# Reading the interface between a minibinder and a bacterial four-helix bundle protein

The binder covered a mostly helical surface of its target, a bacterial four-helix bundle protein. That surface combined a nonpolar patch of valine, methionine, proline and aromatic side chains with several polar and charged groups. The binder itself was a 72-residue miniprotein.

Target sequence: MNHKELEVWKRSVDLVMKIYDICSELPKDEKYGLISQMKRATVSIPSNIAEGCARESTKECIRFLDIANGSLSELETQLVIIERLKYSETEALINSEITIIRKMIYKLKEALKRKIR

Starting binder sequence: KPYISIPEIVRVLDVYVPGAEELRPEAEAIRDRIFRDPAERAELDRLAREGDYPSFLALLLRVAARNGHFQN

A model of the two together, with the target as the first chain:
Amino acid sequence: MNHKELEVWKRSVDLVMKIYDICSELPKDEKYGLISQMKRATVSIPSNIAEGCARESTKECIRFLDIANGSLSELETQLVIIERLKYSETEALINSEITIIRKMIYKLKEALKRKIR
Amino acid sequence: KPYISIPEIVRVLDVYVPGAEELRPEAEAIRDRIFRDPAERAELDRLAREGDYPSFLALLLRVAARNGHFQN
Repeated sequence: MNHKELEVWKRSVDLVMKIYDICSELPKDEKYGLISQMKRATVSIPSNIAEGCARESTKECIRFLDIANGSLSELETQLVIIERLKYSETEALINSEITIIRKMIYKLKEALKRKIR
Repeated sequence: KPYISIPEIVRVLDVYVPGAEELRPEAEAIRDRIFRDPAERAELDRLAREGDYPSFLALLLRVAARNGHFQN
């Protein structure tokens, strides 16, 4: 894992801990709904970055980054929903870490695409 | 390499990042399947005892990616 891959991976790991904190604020009746869905989405991001970086194929690495990006978008939507339901204030997280990680994944993908020409 | 699902990773986190002690036997079974080296398994347990959950998760994901394939 190179320096740029490691940086986005570390930020995604830190994001998991922030999502667990947010989930602790949600109503208990969301345990099998929003809580479960958000935990799955947030863990998927660093997991798929790590899987992609372990692959020798550049095309497979891009595929795993696409999966991570999809999970990031799912998580962002869930953060919007929980704010509109008044369960937690999530706008700052969306505008900071979610946005930063999305940009970093985009840059990684663009660099990898140049390798396969 | 065996497949390691995202729900299995969440199961481990739910026990070790406080909240779901009733799932401990299942979480320990998943941990043992991922962590084949006793020294790394002990390090994971130490990080949980010390409350260093960012390092705990980092180690868990790094070893899982090395020893298995993630599956959604």

All structures and outcomes here came from computation, so they describe predicted interfaces and not measured binding.

In the starting model, binder helix 1 laid I6, I9 and V10 around target V43, while binder L13 and D14 met target Y20, and D14 also paired with target K39. Binder helix 4 placed L57, A58 and L61 over target W9, V13, V16 and P46. Near the binder's C-terminus, H69 and F70 in strand 2 hydrogen-bonded to target E51. Each variant was compared with the working design, meaning the best one up to that point.

## I9P

Replacing binder I9 with proline sharply decreased predicted affinity. The isoleucine had rested against target V43 from helix 1, and the variant could not be placed reliably on the target. Proline lacks the amide hydrogen needed for helical hydrogen bonding, so it probably distorted the helix as well as removing a nonpolar contact.

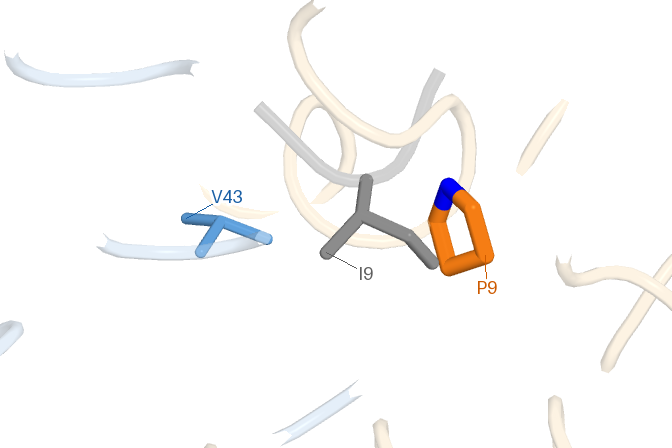
I9P laid onto the earlier design's pose near target V43, with the old side chain in gray, the new one in orange and the target residue in blue. Here and below, any dashes link polar atoms that lie close in one sampled model; only those that persist from model to model count as bonds in the text.

## D14E

Predicted affinity fell steeply with D14E. In helix 1, binder D14 had formed a hydrogen bond to target Y20 and a salt bridge with target K39, whereas the glutamate variant had no dependable binding mode. The charge was unchanged, which suggests that the extra methylene put the carboxylate in an unsuitable place.

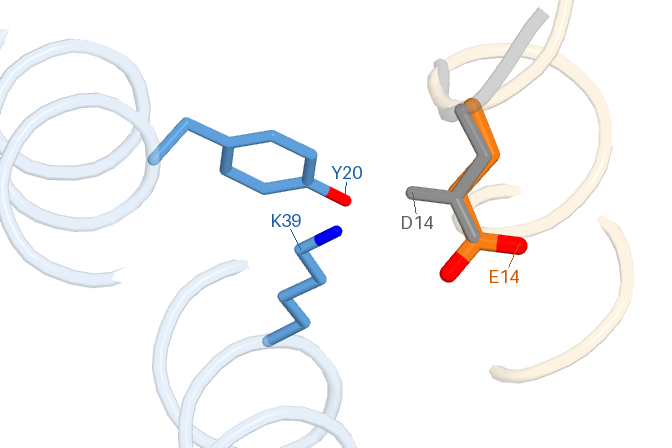
The D14E edit beside target Y20 and K39.

## L61K

The L61K edit in helix 4 caused a large decrease in predicted affinity. Binder L61 had lain against target P46, and with lysine the arrangement of the complex became uncertain. A likely reason is the cost of taking a charged amine out of water and setting it against a largely nonpolar surface.

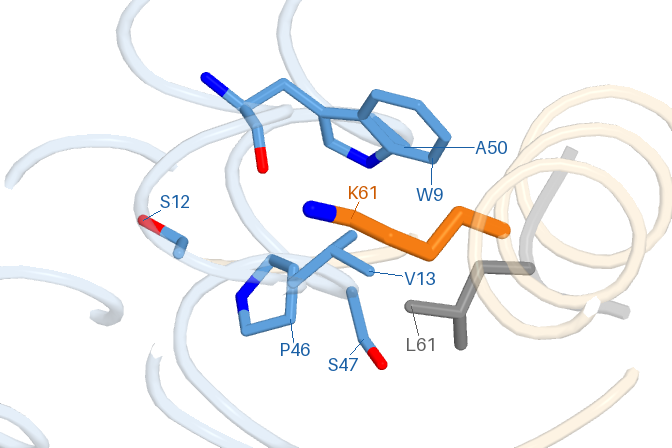
L61K laid onto the earlier design's pose, with target W9, S12, V13, P46, S47 and A50.

## D14N

With asparagine at binder position 14, predicted affinity dropped far below that of the working design. No trustworthy pose remained to compare with the aspartate's bonds to target Y20 and K39. Asparagine is about the same size and can still hydrogen-bond, but it is neutral, so the negative charge facing K39 appeared to matter.

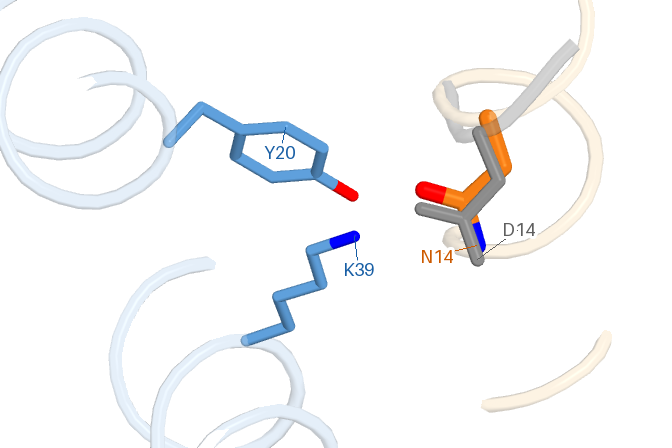
D14N superimposed on the earlier design's pose, next to target Y20 and K39.

## L13W

Putting tryptophan in place of binder L13 greatly decreased predicted affinity. The leucine had contacted target Y20 from helix 1, and the variant gave no convincing complex. An aromatic ring can pair well with tyrosine, but the much larger indole may not have fitted between the helices.

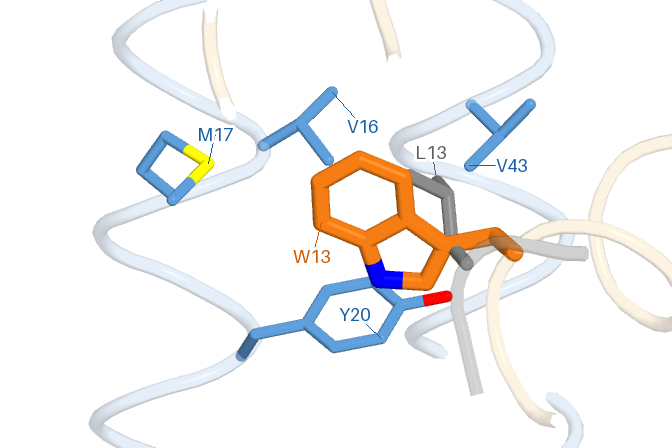
The L13W edit among target V16, M17, Y20 and V43.

## P54M

Predicted affinity decreased when binder P54, in helix 4, became methionine. The proline had only grazed target V13, D14 and M17, while methionine made fuller contact with target V13 and D14. That closer contact did not explain the loss, although proline's rigidity may have helped shape this part of the helix. The starting sequence remained the working design.

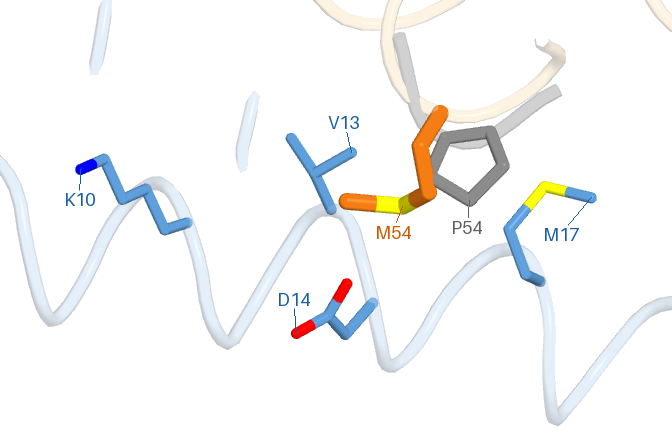
The P54M edit with target K10, V13, D14 and M17.

## P18Q

Changing binder P18 to glutamine produced a large increase in predicted affinity. The proline, in helix 1, had made no consistent contact with the target. Glutamine lay against target Y20 and hydrogen-bonded to target K39, and farther away binder H69 gained close contact with target E51.

Glutamine suits such a site because its methylenes can rest on an aromatic ring while its amide oxygen accepts a hydrogen bond from lysine. Removing a helical proline may also have helped, though this variant could not separate the effects. P18Q was carried forward into the working design.

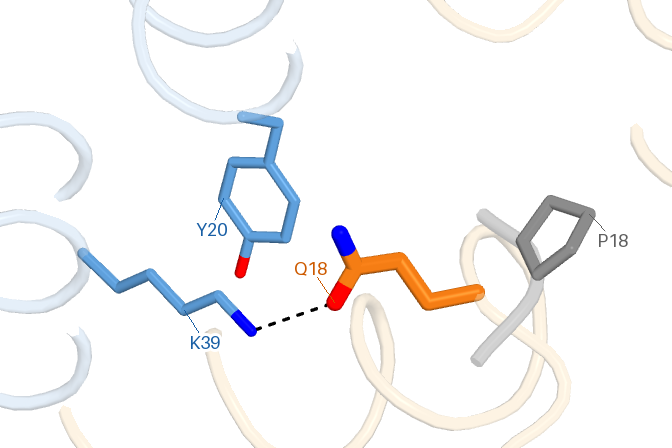
The P18Q edit beside target Y20 and K39.

## A65S

A65S, in helix 4, lowered predicted affinity by a wide margin. Binder A65 had sat against target A50, which serine hardly reached. Binder L61 picked up a contact with target S47, but binder N72 lost its hydrogen bond to target S44. A hydroxyl was probably a poor match for a close meeting of methyl groups, and it may have shifted the surrounding interface.

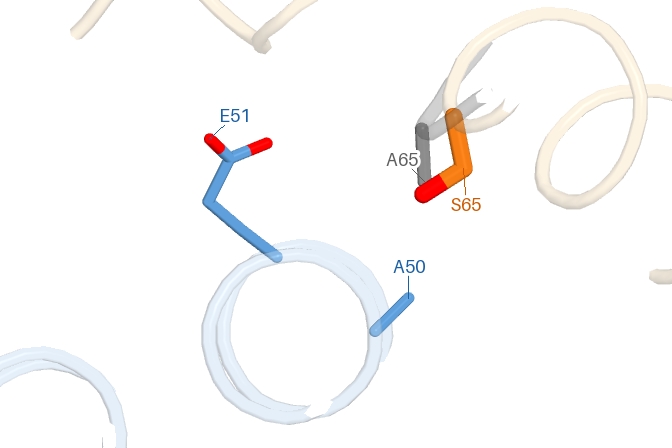
The A65S edit near target A50 and E51.

## L57Y

A steep decrease in predicted affinity followed the L57Y edit in helix 4. In the working design, binder L57 had touched target V13, V16 and M17. Tyrosine kept those neighbors and also reached target P46, so lost contacts were not the explanation. Its rigid ring may have crowded the site, or its hydroxyl may have been buried without a partner.

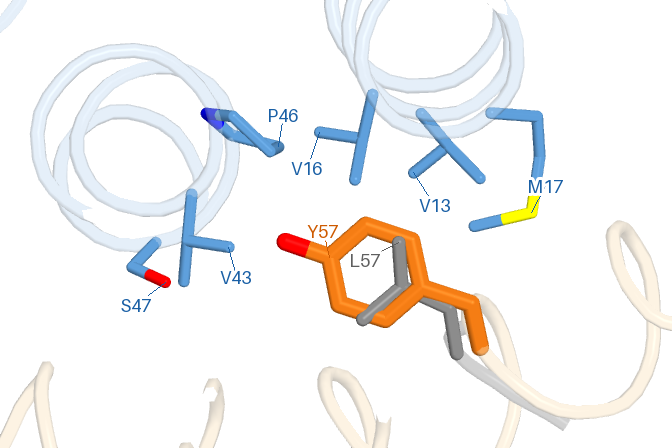
The L57Y edit with target V13, V16, M17, V43, P46 and S47.

## I6T

Predicted affinity was essentially unchanged by I6T. From helix 1, binder I6 had contacted target R40, V43 and S44, and threonine retained R40 and V43. Meanwhile, close packing against target E51 passed from binder H69 to F70. Threonine is branched like isoleucine and seemed adequate for this partly polar site, but the edit was not kept.

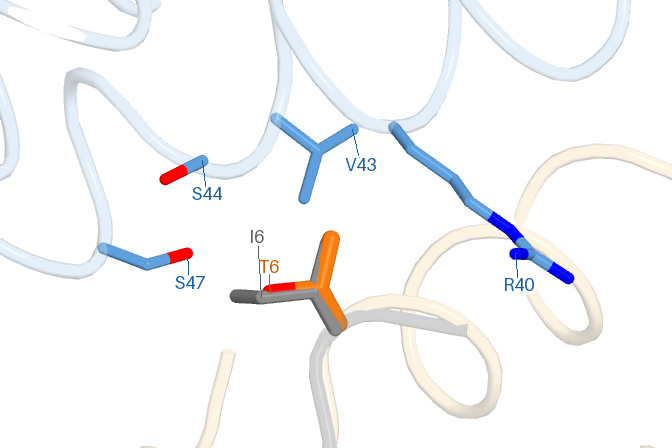
The I6T edit alongside target R40, V43, S44 and S47.

## D14L

Leucine at binder position 14 sharply reduced predicted affinity. The working design's aspartate had formed a salt bridge with target K39, which leucine cannot do, and the variant's placement was unreliable. Binder Q18, which had also engaged K39, apparently could not make up for the missing aspartate.

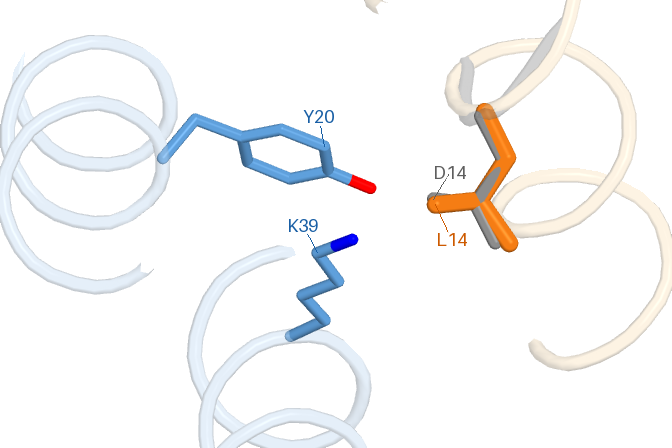
D14L laid onto the earlier design's pose, with target Y20 and K39.

## R24E

The charge reversal R24E, in binder helix 2, decreased predicted affinity substantially. Neither side chain had a lasting contact with the target. Even so, binder Q18 lost its interactions with target Y20 and K39, and binder H69 no longer nestled against target E51. The large effect was presumably indirect, perhaps through a change in the binder's internal electrostatics or in how helix 1 was held.

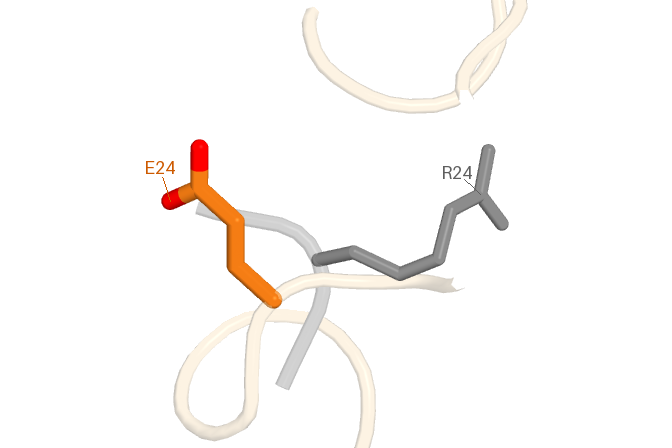
The R24E edit, with no target residue close enough to be drawn.

## P7D

Predicted affinity increased when aspartate replaced binder P7. The proline, in helix 1, had not engaged the target in any sustained way, whereas aspartate formed a salt bridge with target R40. The gain plausibly came from giving that arginine an acidic partner right beside the existing contact from binder I6. P7D joined P18Q in the working design.

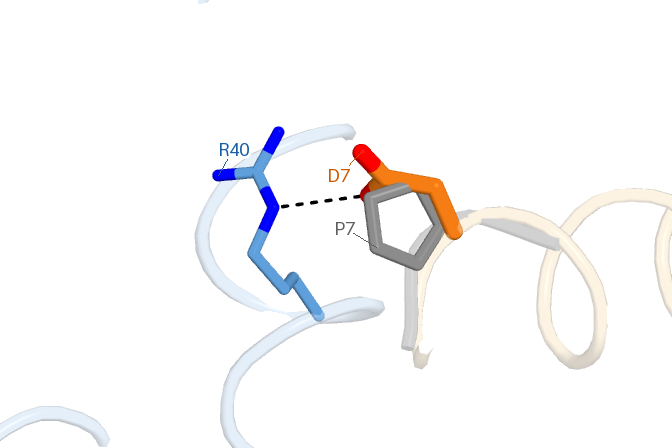
The P7D edit next to target R40.

## R62M

R62M, in helix 4, left predicted affinity about where it was. Binder R62 had leaned on target W9, and methionine did the same. This suggests that a long, flexible side chain was enough to meet the indole, with little need for the positive charge. The working design kept its arginine.

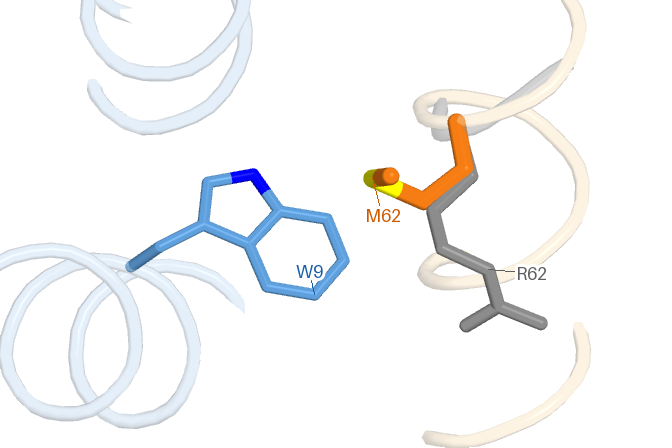
The R62M edit beside target W9.

## L57T

Threonine at binder position 57 made no appreciable difference to predicted affinity. It preserved the leucine's contacts with target V13 and M17 but gave up V16, while binder Q18 gained a hydrogen bond to the backbone of target Y20. These changes may have offset each other. Because threonine also carries a hydroxyl, bulk became the more likely explanation for the tyrosine result. L57T was not carried forward.

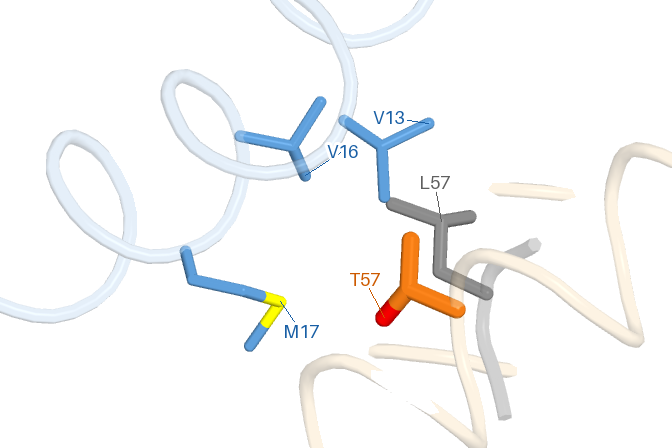
The L57T edit with target V13, V16 and M17.

## D14K

Predicted affinity decreased drastically with D14K. The edit replaced the binder's salt-bridge partner for target K39 with another lysine, and no credible bound arrangement emerged. Repulsion probably contributed, but glutamate, asparagine and leucine had also brought large losses. Taken together, the variants pointed to a need for both the charge and the short reach of aspartate.

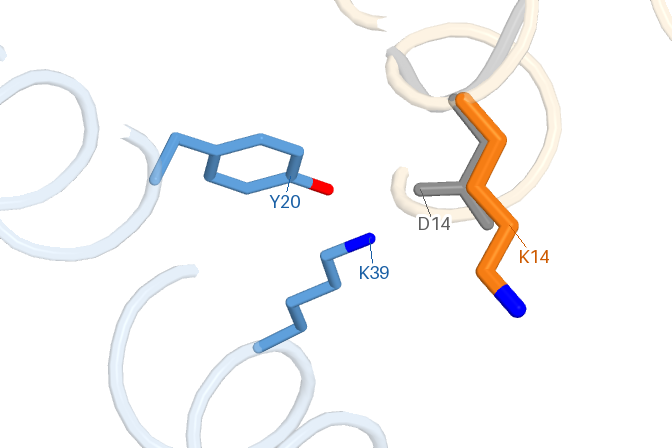
D14K superimposed on the earlier design's pose, near target Y20 and K39.

## L61Y

Exchanging binder L61 for tyrosine decreased predicted affinity. Where leucine had met target P46, tyrosine touched target W9, V13, P46 and S47, and it hydrogen-bonded to S47 and the backbone of V43. Binder V10, Y53 and F70 also gained contacts with target R40, M17 and A50, respectively.

However, binder P54 lost touch with target M17, as did binder A58 with target W9. The larger ring may have made its new interactions at the expense of how the rest of helix 4 was seated. A longer set of contacts did not mean a better design, and leucine stayed.

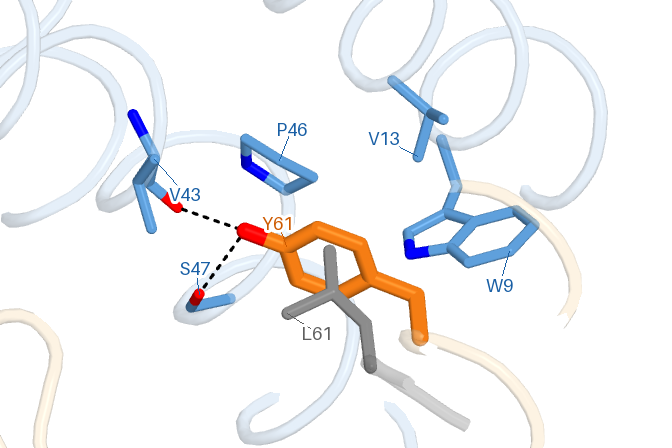
The L61Y edit among target W9, V13, V43, P46 and S47.

## The resulting design

The best design overall carried P7D and P18Q, and its predicted affinity was far higher than that of the starting binder.

Final binder sequence: KPYISIDEIVRVLDVYVQGAEELRPEAEAIRDRIFRDPAERAELDRLAREGDYPSFLALLLRVAARNGHFQN

Its interface was modelled with confidence. Binder D7 paired with target R40, binder D14 and Q18 both engaged target K39, and binder L13 and Q18 lay against target Y20. Binder N72 now hydrogen-bonded to target N48 instead of S44, and the initial hydrogen bond between binder D14 and target Y20 was no longer evident.

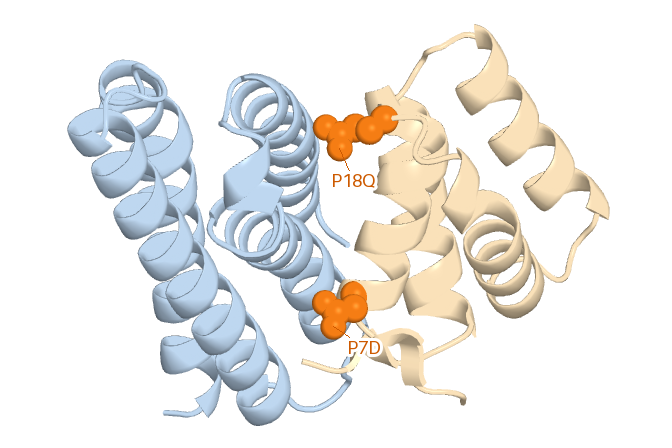
The whole final complex, with the target in pale blue, the binder in pale orange and the side chains that differ from the start as orange spheres.

## What this target wants from a binder

The predictions favor a binder helix 1 that covers target V43 and Y20 with aliphatic side chains, as I9, V10 and L13 did, and supplies partners for the nearby basic residues. That means aspartate at binder position 7 for target R40, aspartate specifically at 14 for target K39, and glutamine at 18 for target Y20 and K39.

On binder helix 4, they favor modest side chains over the nonpolar patch: proline at 54, leucine or threonine at 57, leucine at 61 and alanine at 65. Binder position 6 tolerated threonine, and 62 tolerated methionine. Binder H69 and F70 held their hydrogen bonds to target E51 in the final model, although no edit tested them.

The predictions argue against proline at binder position 9, large aromatics at 13, 57 and 61, lysine at 61 and serine at 65. They also disfavor reversing the charge of binder R24, even though it lay outside the interface.